Scientist: Which surface of the target, a DUF2007 domain-containing protein from Acidaminobacter, does this antibody Fv need to cover?

Colleague: A largely helical face, with adjoining loops and the C-terminal tail. The structures and binding effects here are a model's educated guesses, not measurements.

Scientist: The target is MYKIPMNNPFEADLFASMLEAEGIPYTVVDHSSLVFDGLFQMTMGWGHVEVPEEFRDAAEVLRKNFDDYVKNRAESGV

The starting Fv is VH: EVQLVESGGGLVQPGGSLRLSCAASGYTFTSYDIHWVRQAPGKGLEWIGGILPQLSVSIFSPKFKGRFTISADTSKNTAYLQMNSLRAEDTAVYYCARDQDYFIFAYWGQGTLVTVSS VL: DIQMTQSPSSLSASVGDRVTITCRASSSDVYSSVHWYQQKPGKAPKLLIYSDSNLQSGVPSRFSGSRSGTDFTLTISSLQPEDFATYYCQQTGSSPTYVTFGQGTKVEIK

Modelled complex:
Amino acid sequence: MYKIPMNNPFEADLFASMLEAEGIPYTVVDHSSLVFDGLFQMTMGWGHVEVPEEFRDAAEVLRKNFDDYVKNRAESGV
Amino acid sequence: EVQLVESGGGLVQPGGSLRLSCAASGYTFTSYDIHWVRQAPGKGLEWIGGILPQLSVSIFSPKFKGRFTISADTSKNTAYLQMNSLRAEDTAVYYCARDQDYFIFAYWGQGTLVTVSS
Amino acid sequence: DIQMTQSPSSLSASVGDRVTITCRASSSDVYSSVHWYQQKPGKAPKLLIYSDSNLQSGVPSRFSGSRSGTDFTLTISSLQPEDFATYYCQQTGSSPTYVTFGQGTKVEIK
């Protein structure tokens, strides 16, 4: 399984929606269900999305688009 | 000036379908996400979902996934809410709102009324 | 799912009164924040406060927001005639429901 780190649950669900739209199988693995521990989340990361290795290249294309989206949000502000 | 204008509301029978439009102007359409929020008469606000044009994906409250779909036509600066299998409890004013940053809805349309009745 | 319990459901107050509206979230989340909206009859909601305590541009400074744990508060320091409206809190939560509104607080003048 190829693992793609995620910063928070919103980004994970959004990226999963992109994978689903392309028919790429995936599993969302988060650390929020382990002990609802904010310190744990900050030191270990929120979690990751896993895809089969045969989909690694396709998932990386989507990851690049996803990263551009996240960057644009950080620069836009409110 | 940022503007959002909903249209397409009206009277529809139970089991019917309806497509609402949200025409956006005054900003670069693909730079911000559009969400749909509804309000039944005399009731509170309820989030339906949103469209993220840059990523070509939509997200939904679990309550509406499967019955409603959200899409956009970037050449027309317009988002759409397709509603299927409508029920009486879907009677509401439907708003579109521009998401400024992670679900901060600073710009709203005027709303369009959908009435589901025999 | 995070539920937002807003209280009171309605209140009556006089011009000049301090008004406090509270939303309580069913759980705490380090990624969540609360926004506050004002809605007048026949109009779309208007954003007042975002991310717990930030005043939206063009909103009078008599409006303020604060957070203590899972309790979120909107305060109007001196109620004005134009503040008759229904107020909604909104939380941004995690999957599966990213946006949850409180049920609203109707503010009426005596």
């Amino acid at each position: 399984m190829y693992k793609i780190p995620m910063n928070n649950p919103f980004e994970a669900d959004l990226f999963a929606s992109m994978l689903e739209a392309e028919g790429i199988p995936y599993t969302v693995v988060d650390h929020s269900s382990l002990v609802f521990d904010g310190l744990f989340q900050m030191t270990m990361g929120w979690g990751h999305v896993e895809v089969p290795e045969e989909f690694r290249d396709a998932a990386e294309v989507l990851r690049k688009n996803f990263d551009d989206y996240v960057k644009n949000r950080a620069e836009s502000g409110v | 000036e940022v503007q959002l204008v909903e249209s397409g509301g009206g009277l529809v029978q139970p089991g019917g379908s309806l497509r609402l439009s949200c025409a956006a102007s005054g900003y670069t359409f693909t730079s911000y996400d559009i969400h749909w929020v509804r309000q039944a008469p005399g009731k509170g606000l309820e989030w339906i979902g949103g469209i993220l044009p840059q990523l070509s994906v939509s997200i939904f409250s679990p309550k509406f996934k499967g019955r409603f779909t959200i899409s956009a036509d970037t050449s027309k600066n317009t988002a759409y809410l397709q509603m299927n299998s409508l029920r009486a409890e879907d009677t509401a004013v439907y708003y579109c709102a521009r998401d400024q940053d992670y679900f901060i809805f600073a710009y709203w349309g005027q709303g369009t009324l959908v009435t589901v009745s025999s | 799912d995070i539920q937002m319990t807003q209280s009171p459901s309605s209140l009556s107050a006089s011009v000049g009164d301090r008004v406090t509206i509270t939303c309580r979230a069913s759980s705490s989340d380090v990624y969540s924040s609360v926004h506050w909206y004002q809605q007048k009859p026949g109009k779309a909601p208007k954003l007042l406060i975002y991310s717990d305590s930030n005043l939206q541009s063009g909103v009078p400074s008599r409006f303020s927001g604060s957070r203590s744990g899972t309790d979120f508060t909107l305060t109007i320091s001196s109620l004005q005639p134009e503040d008759f409206a229904t107020y909604y809190c909104q939380q941004t939560g995690s999957s599966p429901t990213y946006v949850t509104f409180g049920q609203g607080t109707k503010v009426e003048i005596k």

Numbering is sequential along each chain. H: and L: mark heavy and light residues; target residues have no prefix.

Does a variant with L to I at H:55, V to P at H:57, D to R at H:101 and S to R at L:95 bind more tightly?

Colleague: The starting design, our parent, has no reliable pose, so its contacts are unknown. Predicted binding is weaker, and this variant's placement is also too uncertain to say why.

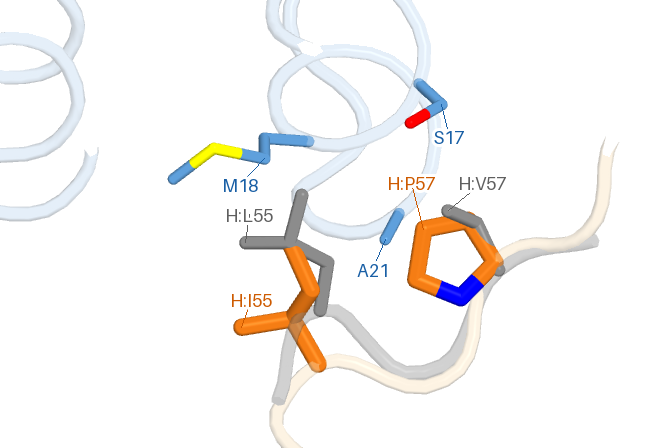
L to I at H:55 and V to P at H:57 near S17, M18 and A21, with old side chains gray and overlaid on the new pose, new ones orange and target residues blue. Only one of the repeated predictions is pictured each time, with dashes for its possible hydrogen bonds; some don't hold up in repeat predictions, and the text doesn't count them.

Scientist: What's the likely effect of L to N at H:52, S to N at L:28, Y to V at L:31 and Y to R at L:98, whose contacts are likewise unknown?

Colleague: Likely a loss in binding. Again no dependable pose emerges to explain it.

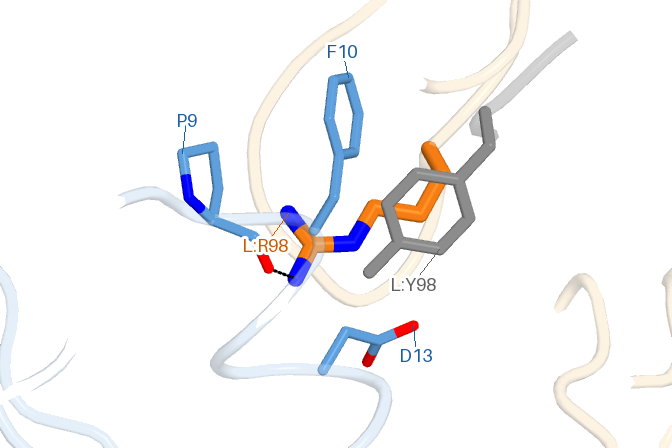
Y to R at L:98, with P9, F10 and D13.

Scientist: Should Y to H at H:32, in CDR-H1, go into affinity maturation?

Colleague: The tyrosine has no known partner. It's optional; predicted binding seems unaffected. The histidine rests against S76, apparently to little benefit, so the parent stays.

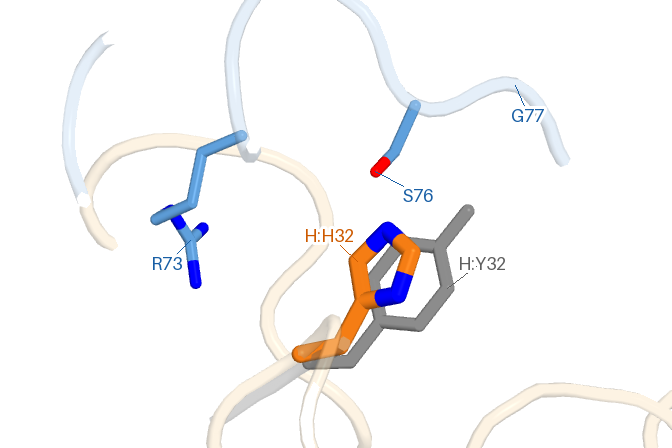
Y to H at H:32, with R73, S76 and G77.

Scientist: Does D to S at H:101, in CDR-H3, tighten binding?

Colleague: The aspartate can't be placed either. Yes, predicted binding is tighter, making this the parent. Serine only grazes R73, so contacts explain little; a small, uncharged polar group may fit better beside the target's tail.

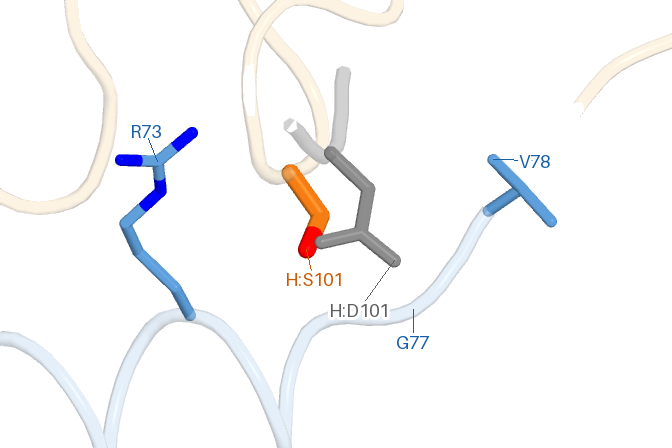
D to S at H:101, with R73, G77 and V78.

Scientist: What would V to L at H:57 do? That CDR-H2 valine makes no lasting contact.

Colleague: Likely a gain in binding, and we keep it. Leucine meets S17, probably because its extra length reaches a helix that valine misses.

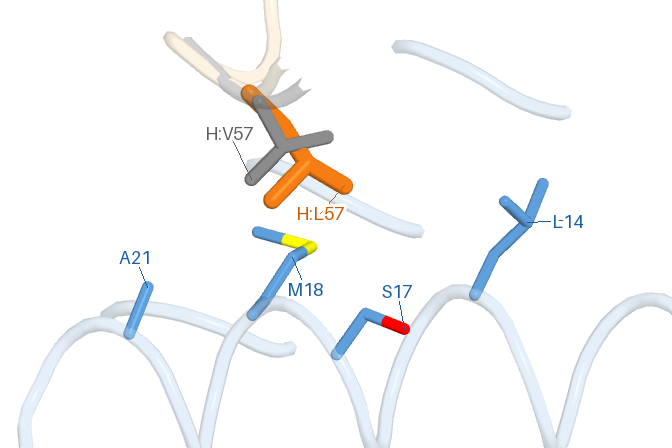
V to L at H:57, with L14, S17, M18 and A21.

Scientist: Should we include L to I at H:55, Q to L at H:100 and Y to D at H:102? H:L55 sits against M18, N65, F66 and Y69. H:Q100 touches V78 and hydrogen-bonds to G77's backbone, while H:Y102 brushes E11, V70 and R73.

Colleague: No; together they're predicted to undermine binding. H:L100 lies along the tail with a backbone hydrogen bond to R73, but H:I55 loses F66 and H:D102 has no steady partner. Contacts from H:Y32 to S76 and L:T92 to F10 also disappear. Poorer hydrophobic packing may be responsible, though no substitution is isolated.

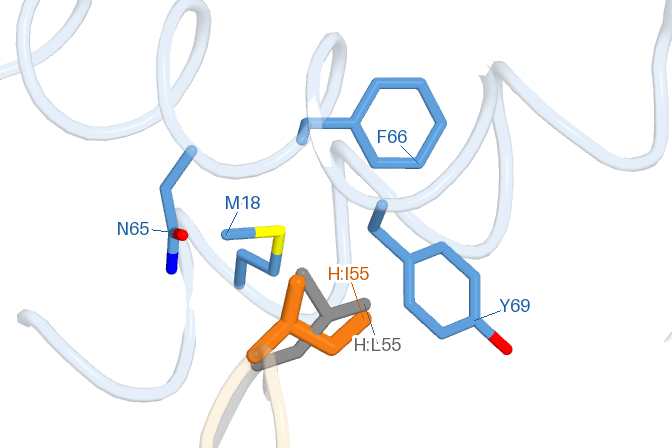
L to I at H:55, with M18, N65, F66 and Y69.

Scientist: Does V to P at L:30 bind more tightly? This CDR-L1 valine has no stable contact.

Colleague: No, predicted binding is essentially unchanged. Proline doesn't engage the target either, and the parent stands.

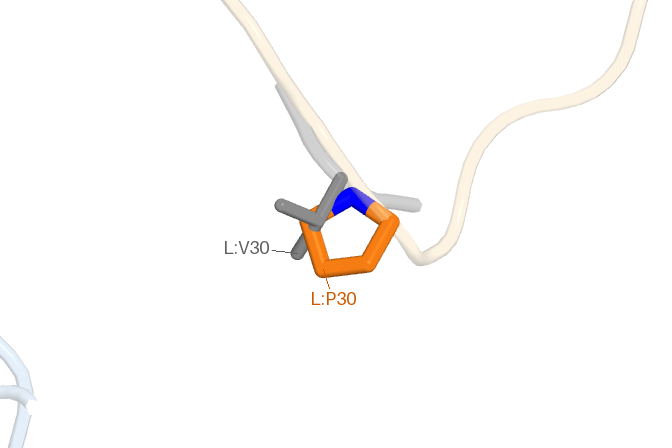
V to P at L:30, with no target residue close enough to draw.

Scientist: What about Y to M at H:102, S to K at L:33, S to G at L:94 and S to K at L:95? H:Y102 is only lightly engaged and L:S33 has no partner. In CDR-L3, L:S94 skims D13, and L:S95 touches it with a backbone hydrogen bond.

Colleague: Likely a gain in binding, so all four carry forward. H:M102 nestles against F10, Y69 and R73, and H:L55 adds L14. L:G94 still skims D13, L:K95 touches it, and L:K33 stays unpartnered. Closer packing or positive charge against an acidic target could help, but the credit is shared.

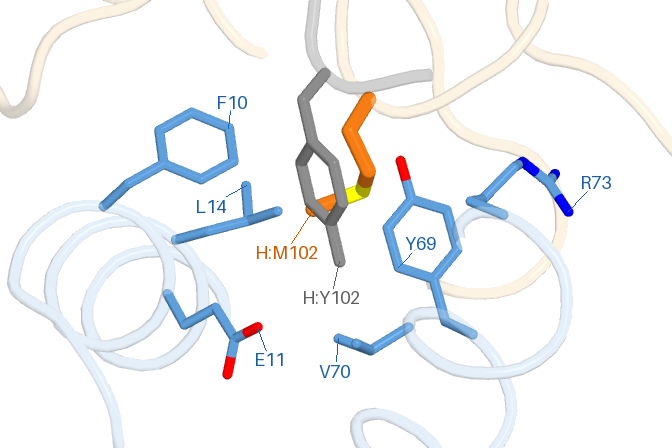
Y to M at H:102, with F10, L14, Y69 and R73.

Scientist: Should Q to K at H:100, V to P at L:30 and Y to W at L:98 go in? H:Q100 holds G77 and V78, and L:V30 is free. L:Y98 covers F10, D13 and L14, hydrogen-bonding to S17 and D13's backbone.

Colleague: Yes; they're predicted to boost binding and form the new parent. L:W98 covers the same patch without those hydrogen bonds, H:K100 only grazes the tail, and L:P30 remains free. H:D99 gains a salt bridge to R73, while H:I104 and L:Y50 release V78. That bridge and the broader ring may outweigh the losses.

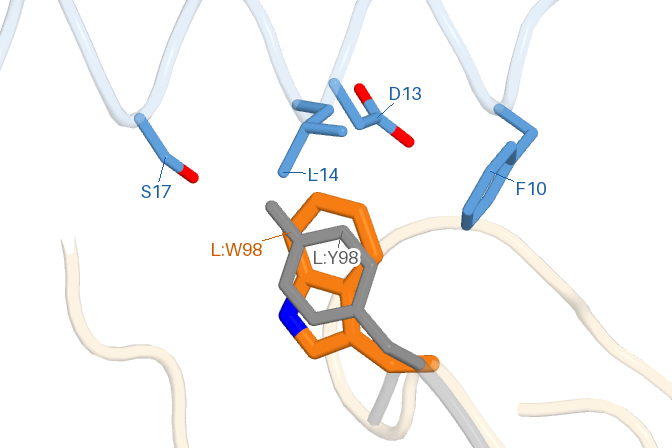
Y to W at L:98, with F10, D13, L14 and S17.

Scientist: Is binding tighter with L to Q at H:52, S to A at H:101, I to N at H:104 and Y to F at H:107? H:L52 lies against L14 and Y69, H:S101 brushes R73 and A74, H:I104 has no steady contact, and H:Y107 skims V78.

Colleague: No; predicted binding is far weaker, and we drop it. The pose becomes unreliable. A polar amide may suit L14 and Y69 poorly, but the other substitutions could matter too.

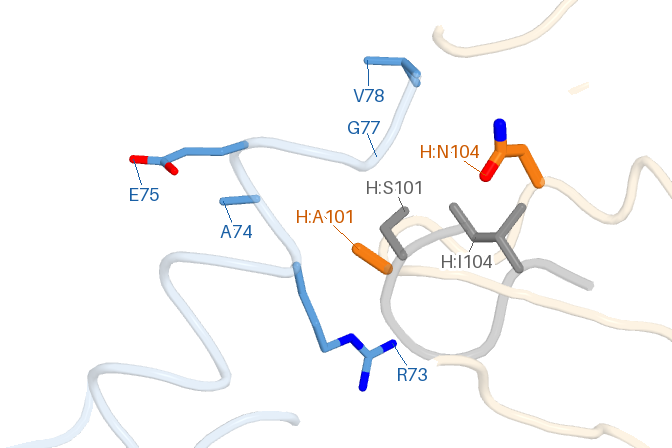
S to A at H:101 and I to N at H:104, with R73, A74 and V78.

Scientist: What's expected from D to Y at H:33, S to Q at H:101 and D to T at L:29? H:D33 touches and hydrogen-bonds to Y69 and forms a salt bridge with R73. H:S101 sits lightly nearby; L:D29 has no partner.

Colleague: Likely a large loss in binding, so the parent stays. No trustworthy pose remains. Removing the charge that pairs with R73 is one plausible cause.

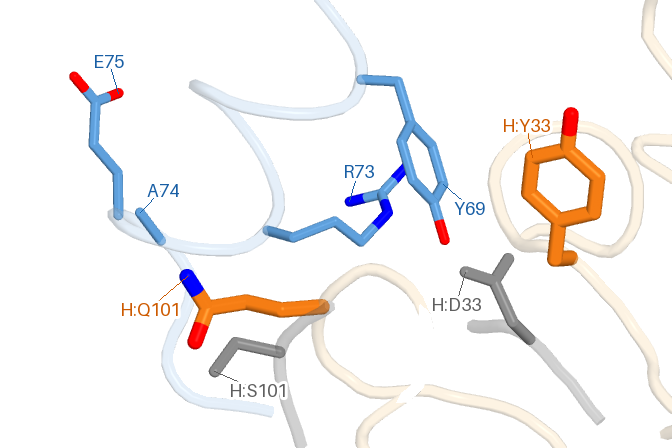
D to Y at H:33 and S to Q at H:101, with Y69, R73 and A74.

Scientist: Should we take D to M at H:33, R to Q at H:98 and S to V at H:101? H:R98 hydrogen-bonds to V78's backbone; the other two sit as before.

Colleague: No; they're predicted to undermine binding severely. H:M33 touches Y69 but loses both polar links, and H:Q98 disengages. H:L52 loses L14, and H:Q54 loses N65 and Y69. New contacts, from H:V101 to R73 and V78, H:D99 to Y69 and L:Y50 to V78, apparently cannot compensate.

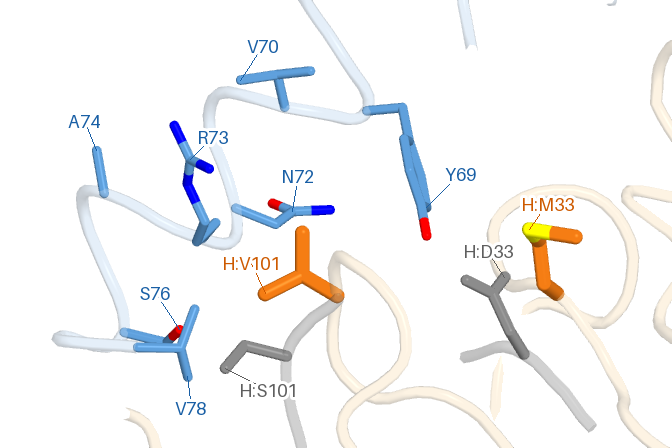
S to V at H:101 and D to M at H:33, with Y69, R73 and V78.

Scientist: Does reverting M to Y at H:102 tighten binding? The methionine spans F10, Y69 and R73.

Colleague: No, predicted binding hardly moves, so methionine stays. Tyrosine keeps only F10, the H:D99 salt bridge goes, and H:I104 regains V78. Either side chain seems adequate against F10, so methionine may not have driven the earlier gain.

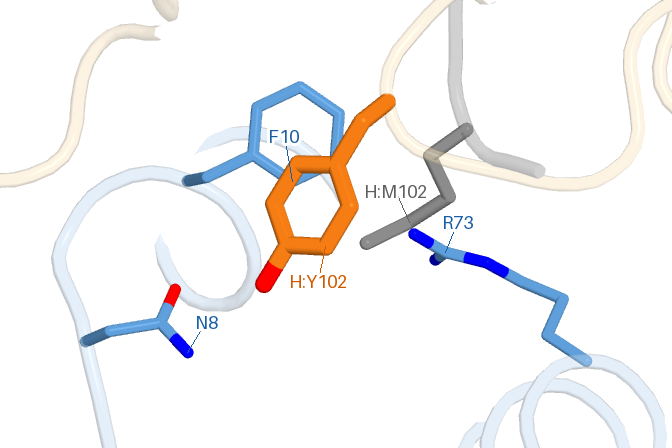
M to Y at H:102 near N8, F10 and R73, with the old binder overlaid on the new pose.

Scientist: What's the likely effect of K to H at L:95? In this parent, lysine touches D13 with a backbone hydrogen bond, hydrogen-bonds to Y26 and forms a salt bridge with E20.

Colleague: Likely a loss in binding; we keep lysine. Histidine and L:W98 both hydrogen-bond to D13, but the E20 and Y26 links vanish, and H:L55 loses F66. Histidine, shorter and mostly neutral, probably cannot replace lysine's reach and charge.

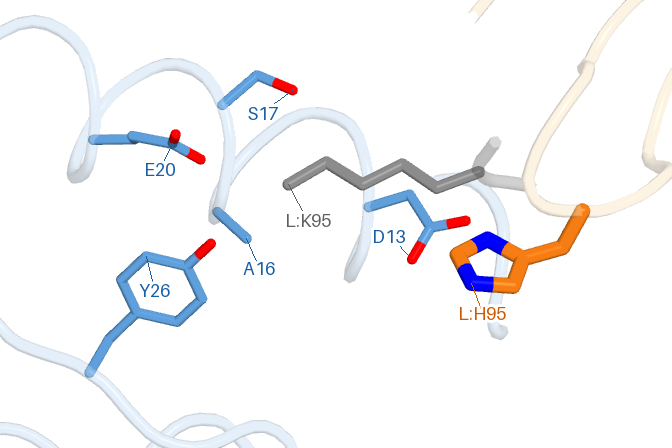
K to H at L:95, with D13, E20 and Y26.

Scientist: Should Y to F at H:32 go in? The tyrosine now brushes R73 and V78.

Colleague: Optional; predicted binding seems unaffected, and tyrosine stays. Phenylalanine brushes only R73, and H:L55 loses F66. With histidine also tolerated earlier, the hydroxyl looks dispensable.

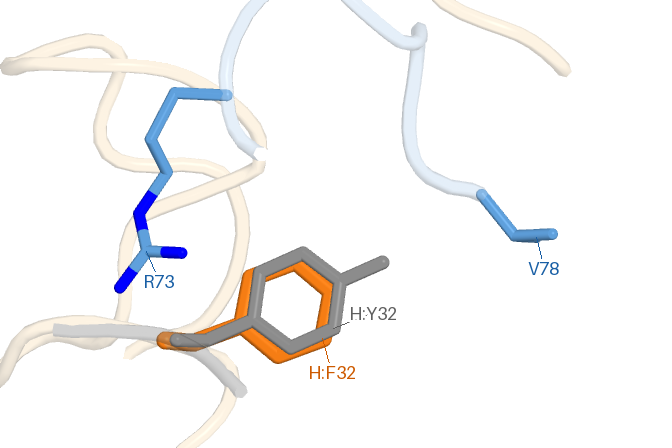
Y to F at H:32, with R73 and V78.

Scientist: Which design is best overall?

Colleague: The current parent, carrying H:L57, H:K100, H:S101, H:M102, L:P30, L:K33, L:G94, L:K95 and L:W98. Its predicted binding far exceeds the start's, with a moderately confident interface.

Its sequence is VH: EVQLVESGGGLVQPGGSLRLSCAASGYTFTSYDIHWVRQAPGKGLEWIGGILPQLSLSIFSPKFKGRFTISADTSKNTAYLQMNSLRAEDTAVYYCARDKSMFIFAYWGQGTLVTVSS VL: DIQMTQSPSSLSASVGDRVTITCRASSSDPYSKVHWYQQKPGKAPKLLIYSDSNLQSGVPSRFSGSRSGTDFTLTISSLQPEDFATYYCQQTGGKPTWVTFGQGTKVEIK

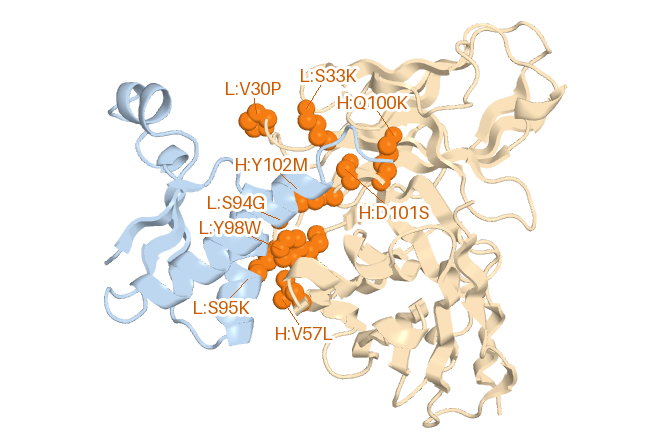
The final complex, with the target pale blue, the binder pale orange and changed side chains as orange spheres.

Scientist: So what does this target want?

Colleague: The predictions favor hydrophobic cover over F10, L14, M18 and Y69: leucines at H:52, H:55 and H:57, methionine or tyrosine at H:102, and aromatics at H:103 and L:98. L:Y31 extends that cover to N8, P9 and W46. Around it they favor matched polar groups, with H:D33 and H:D99 facing R73, L:K95 reaching E20, H:Q54 bonding to N65 and N72, and H:R98 holding V78's backbone.

They favor serine over aspartate at H:101 and disfavor histidine at L:95. They also caution against polar residues at H:52, aspartate at H:102 and removing H:D33's charge, though that evidence comes only from combined substitutions.